The target is a LytTR-family transcriptional regulator from Chitinophagaceae, and the sequence used may represent one domain of it. The binding site spans several strands and adjoining loops, where lysines and arginines lie among tyrosines and aliphatic side chains.

Target sequence: MYKKAFFFRQDRQLKKINLEEIIYLEAKKNYTKLYTANGSYIARISLVEAMKLLPEGKFLRVHRSYAVAADHIDVVKRDGILLASLPVEVPVSRIYYGSFTKQFTILDSADIDTGKKRTINARERRR

The starting design was a 71-residue minibinder that met the site with two helices.

Starting sequence: QLKKLYKKLDQLYKDHESEQKEVNAKFKGKKKWKYILKVTKKFDKKFEKLFGQLNKAEAEYIKKNGKSPYQ

All structures and binding effects described here were predicted by computation, not measured. Target residues are always labelled "target", and all others belong to the binder. Each variant was made from, and compared with, the working design, meaning the best one up to that point.

## Variant 1: N65H

The prediction for N65H was that binding would stay about the same. Neither asparagine nor histidine at this helix 2 position made steady contact with the target. D10 and Y13 lost interactions with target D11 at no evident cost, and the starting sequence remained the working design.

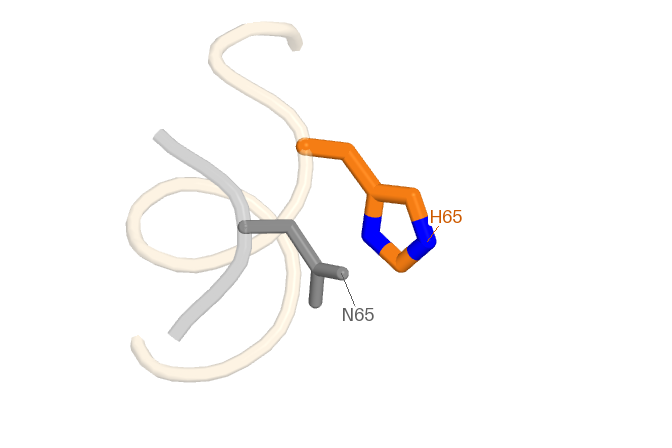
N65H is shown with the old binder laid onto the new pose, the old side chain gray and the new one orange; target residues, blue in close-ups, are too distant to appear here. In every panel, a dashed line is a polar contact in that particular model; only those that persist from model to model count as bonds in the text.

## Variant 2: D44L

When it came to D44L, predicted binding got worse. D44, on helix 2, had formed a salt bridge with target K33. Leucine still lay against that lysine and also reached target I42, but the added nonpolar contact apparently could not replace the charge pair. D44 was kept.

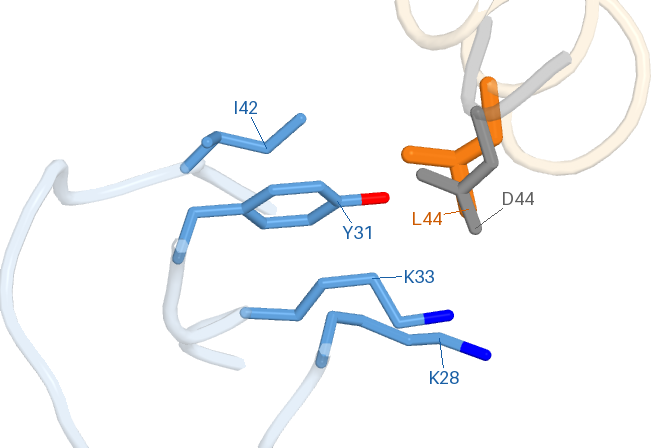
D44L is shown with target K28, Y31, K33 and I42.

## Variant 3: Y13Q and F51W

With Y13Q and F51W together, modelled binding held steady. On helix 1, glutamine kept the tyrosine's contact with target Q10 but not with target D11. On helix 2, tryptophan stayed against target Y31 and R44 while trading target N30 for target I42. The separate effects of the substitutions could not be told apart, and neither was carried forward.

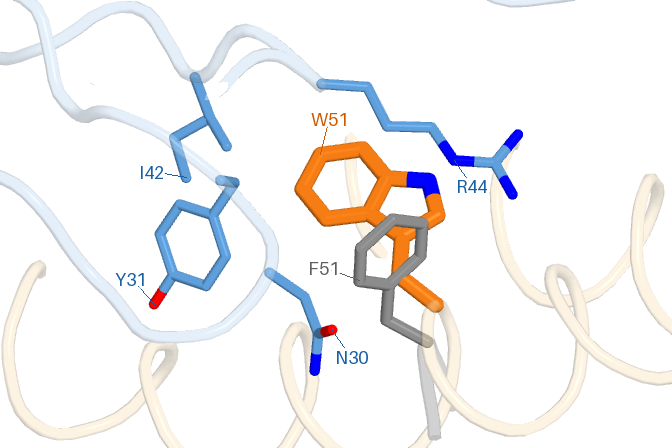
F51W is shown with target N30, Y31, I42 and R44.

## Variant 4: D44Y

D44Y was classed as reducing predicted affinity. The ring touched target K28, K33 and I42, but the salt bridge was gone, and nearby E48 lost its hold on target Y31. A bulky neutral residue seemed a poor exchange for an acid beside these lysines, and it was not adopted.

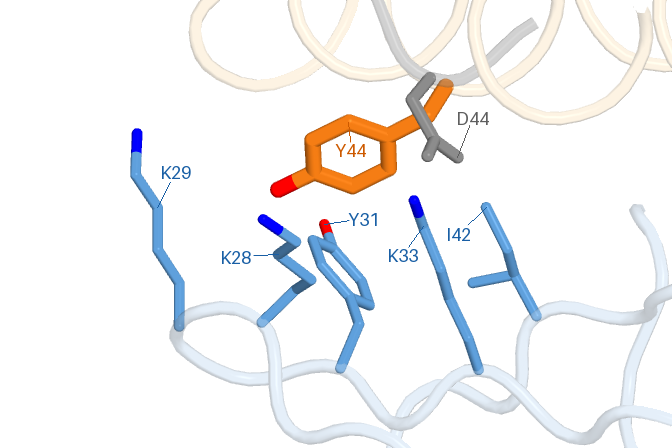
D44Y is shown with target K28, K29, Y31, K33 and I42.

## Variant 5: N24Y and F47Y

Against the working design, the variant with N24Y and F47Y lost heavily on predicted affinity. N24, on helix 1, had hydrogen-bonded to the backbone of target N38, while F47, on helix 2, had rested on target Y31 and I42. The variant could not be placed reliably on the target, so there were no new contacts to interpret. Either substitution or both could have been responsible, and both were dropped.

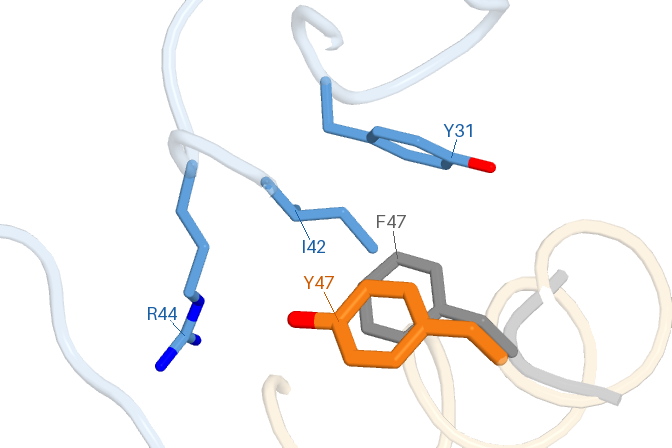
F47Y is shown with target Y31, I42 and R44.

## Variant 6: W33I

With W33I in place, predicted binding fell. The tryptophan, early in helix 2, had covered target Y35, L86, P87 and V88. Isoleucine reached only target L86 and P87, and K30 also lost touch with target P87. This hydrophobic patch probably needed the breadth of the indole ring, and W33 stayed.

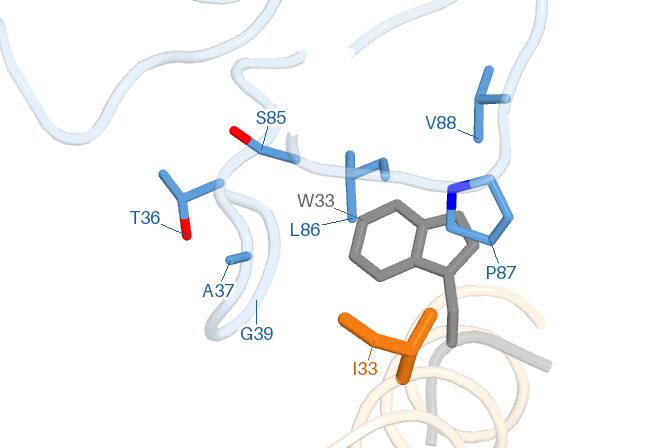
W33I is shown with target residues including A37, L86, P87 and V88.

## Variant 7: D44N

D44N was predicted to compromise binding. Asparagine is close to aspartate in size and still hydrogen-bonded to target K33, but it could not form the salt bridge. Alongside the leucine and tyrosine results, this suggested that the negative charge itself mattered. The working design kept D44.

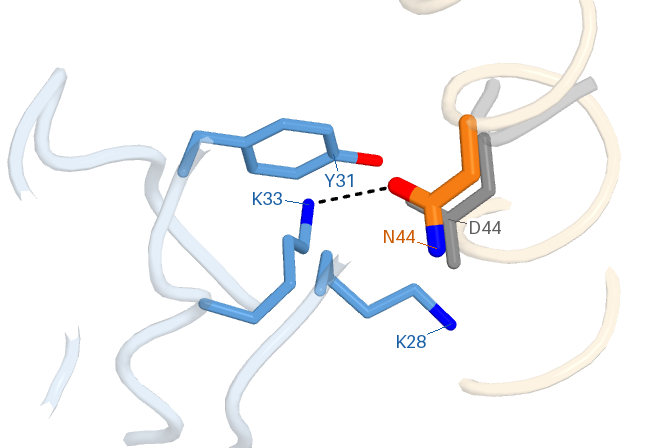
D44N is shown with target K28, Y31 and K33.

## Variant 8: F51H

As for F51H, computed binding stayed about where it was. Histidine preserved the phenylalanine's contacts with target N30, Y31 and R44, and added hydrogen bonds to target R44 and the backbone of target N30. These may only have repaid the cost of taking a more polar ring out of water. F51 was retained.

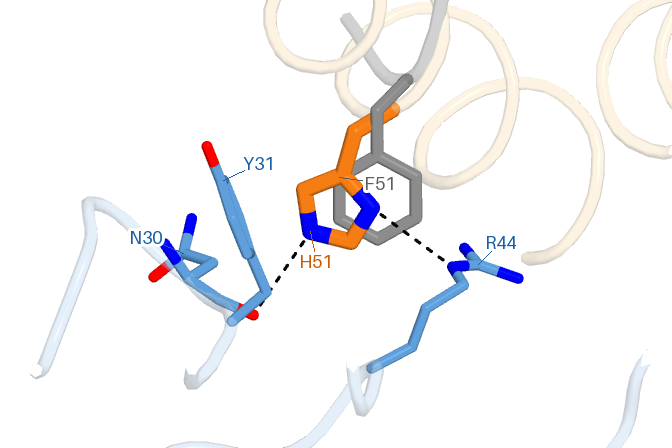
F51H is shown with target N30, Y31 and R44.

## Variant 9: I36F and D44Y

Under I36F and D44Y, modelled binding deteriorated. Phenylalanine at position 36 of helix 2 lay on target G39, as isoleucine had. Y44 touched target K28, Y31 and K33 but again lacked the salt bridge. D44Y had been unfavorable alone and could account for the result; I36F did not rescue it, and neither was kept.

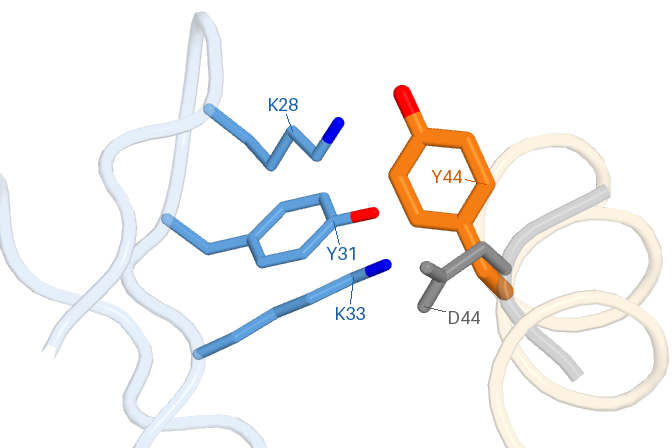
D44Y is shown with target K28, Y31 and K33.

## Variant 10: Y61F

Against the working design, Y61F won on predicted affinity by a wide margin. Neither ring at this helix 2 position touched the target steadily, so direct contacts did not explain the gain. Elsewhere, Y13 and H16 came against target I42 and I36 reached target N38, while contacts with target D11 and the H16 hydrogen bond to the backbone of target S40 were lost. Removing the hydroxyl may have changed how the helices settled on the site. This variant became the working design.

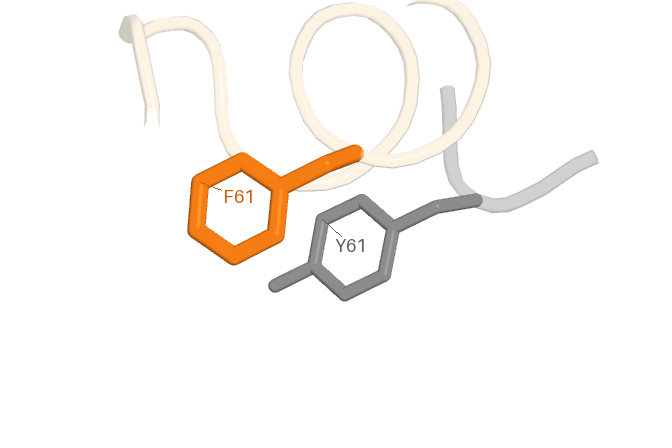
Y61F is shown with no target residue near enough to be drawn.

## Variant 11: Y13L

With Y13L in place, predicted binding fell sharply. Y13 had spanned target Q10 and I42, whereas leucine touched only target Q10, and H16 also came away from target I42. Y13Q had been tolerated earlier, but alongside F51W and before Y13 reached target I42. The ring's value may therefore have depended on that newer contact, or glutamine may have suited the partly polar surroundings better than leucine. Y13 was kept.

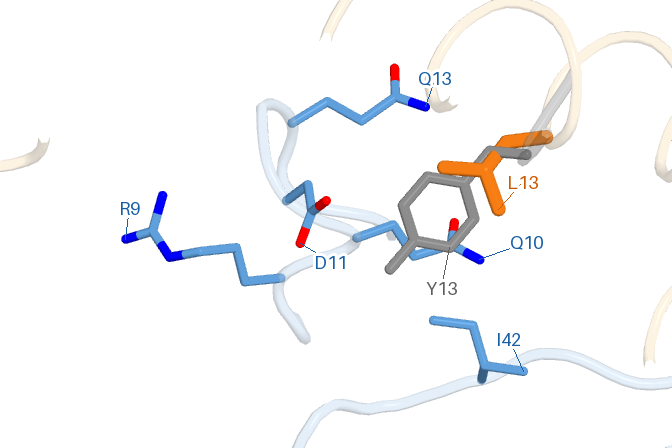
Y13L is shown with target R9, Q10, D11, Q13 and I42.

## Variant 12: Y6M and Y70A

Y6M with Y70A was predicted to leave binding essentially untouched. Y6, on helix 1, had leaned on target D11, and Y70, in the C-terminal loop, on target R9. Neither replacement kept a steady contact, which suggested that these outlying interactions contributed little. The working design was unchanged.

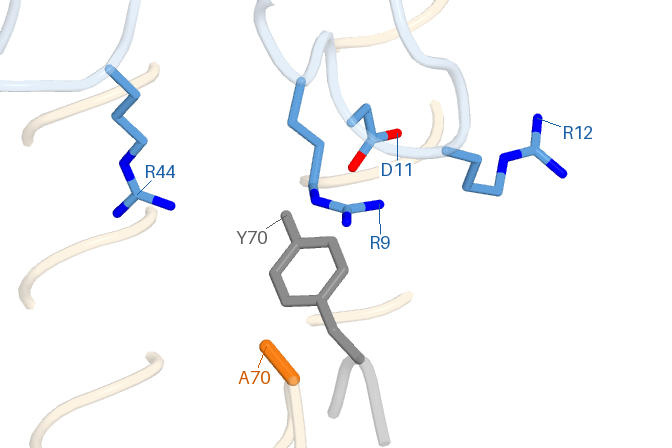
Y70A is shown with target R9, D11, R12 and R44.

## Variant 13: T40Q

In the case of T40Q, computed binding got much worse. Threonine and glutamine at this helix 2 position both hydrogen-bonded to target K33 and S40, so the local contacts offered no explanation. However, Y13 and H16 lost target I42, and I36 lost target N38. These same contacts had appeared with Y61F and vanished with Y13L, hinting that the longer side chain disturbed the overall fit. The variant was set aside.

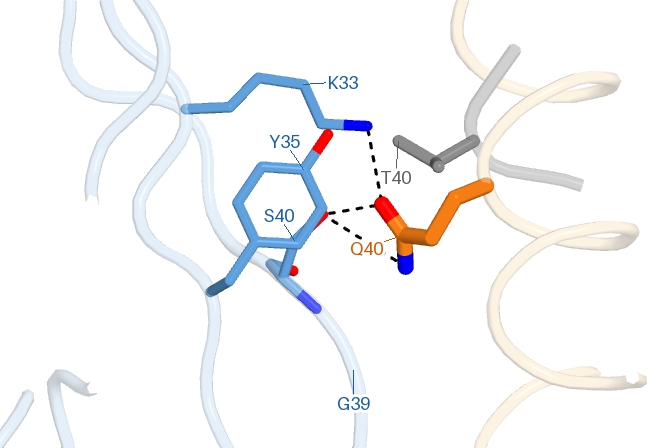
T40Q is shown with target K33, Y35, G39 and S40.

## Variant 14: T40Q and N55D

With T40Q and N55D combined, modelled binding improved over the working design. N55, on helix 2, had hydrogen-bonded to target N30 and R44, and aspartate instead formed a salt bridge with target R44. Q40 kept the hydrogen bonds to target K33 and S40 and also lay against target K33 and Y35. This time Y13 and H16 stayed on target I42.

Because T40Q alone had been strongly unfavorable, the recovery pointed to N55D, plausibly through its new charge pair. N55D was not tried alone, so whether Q40 helped or was merely tolerated remained open. Both substitutions entered the working design.

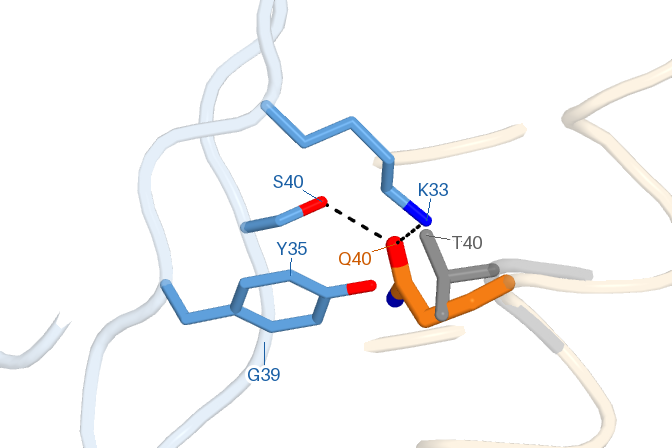
T40Q, here paired with N55D, is shown with target K33, Y35, G39 and S40.

## Variant 15: E48G

E48G was classed as strongly reducing predicted affinity. The glutamate had rested against target K29 and made a backbone-mediated hydrogen bond with target N30, while glycine had no steady contact. H16 also lost target I42. Besides removing the side chain, glycine may have loosened helix 2, since it is a poor helix former. E48 was retained.

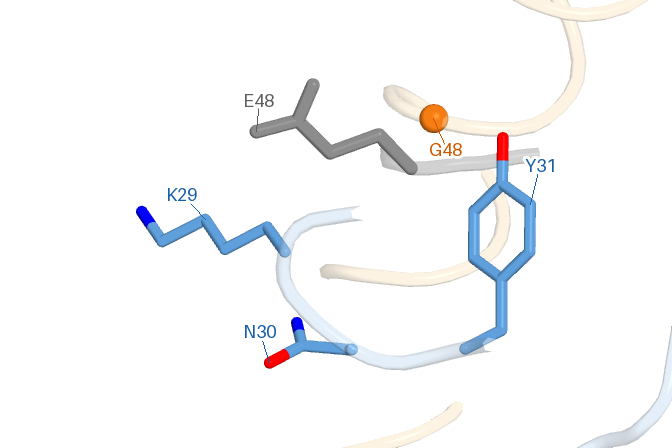
E48G is shown with target K29, N30 and Y31.

## Variant 16: E17M

Against the working design, E17M roughly tied on predicted affinity. On helix 1, a salt bridge with target K15 gave way to contact between methionine and target Y41. Either the new contact compensated or this charge pair had contributed little, in contrast to the one at D44. The substitution was not adopted.

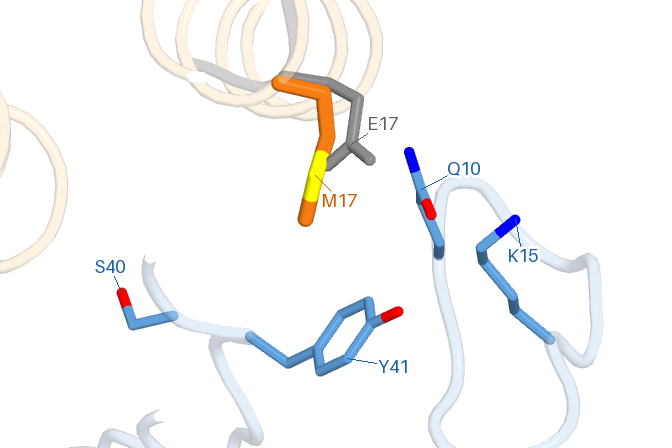
E17M is shown with target Q10, K15, S40 and Y41.

## Variant 17: A25K

With A25K in place, predicted binding stayed level. Neither alanine nor lysine at this helix 1 position engaged the target steadily, so the added charge was probably too distant to matter. A25 remained.

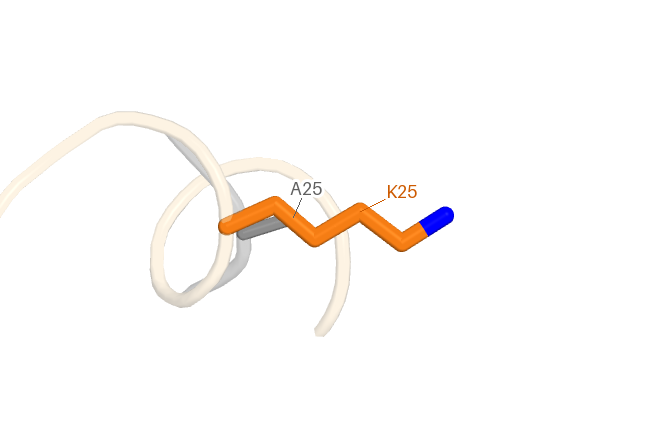
A25K is shown with no target residue near enough to be drawn.

## The final design

The best design was variant 14, carrying T40Q, N55D and Y61F. It was predicted to bind far better than the starting design, and its interface was modelled with confidence.

Final sequence: QLKKLYKKLDQLYKDHESEQKEVNAKFKGKKKWKYILKVQKKFDKKFEKLFGQLDKAEAEFIKKNGKSPYQ

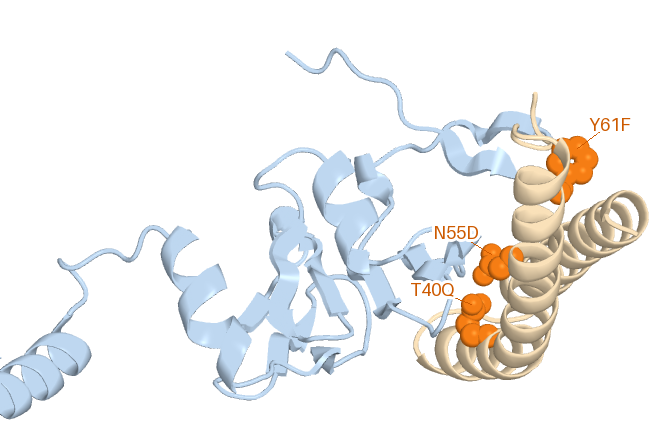
The whole final complex is shown with the target pale blue, the binder pale orange, and the side chains changed by T40Q, N55D and Y61F as orange spheres.

## What the target wants from a binder

The predictions favored acidic side chains along helix 2, facing the target's basic residues. In the final design, D44 paired with target K28 and K33, D55 and the untested E58 paired with target R44, and E48 lay along target K29 and N30. They also favored broad aromatic rings at W33, over target Y35 and L86 to V88, and at Y13, across target Q10 and I42. Phenylalanine was strongly preferred to tyrosine at position 61 despite making no steady target contact.

Position 51 accepted histidine, and tryptophan in the company of Y13Q. The substitutions tried at positions 6, 17, 25, 65 and 70 made little predicted difference.

The changes to avoid, according to the predictions, were neutral residues at 44, a smaller aliphatic residue at 33, leucine at 13, glycine at 48, glutamine at 40 without D55, and tyrosines at 24 and 47 together.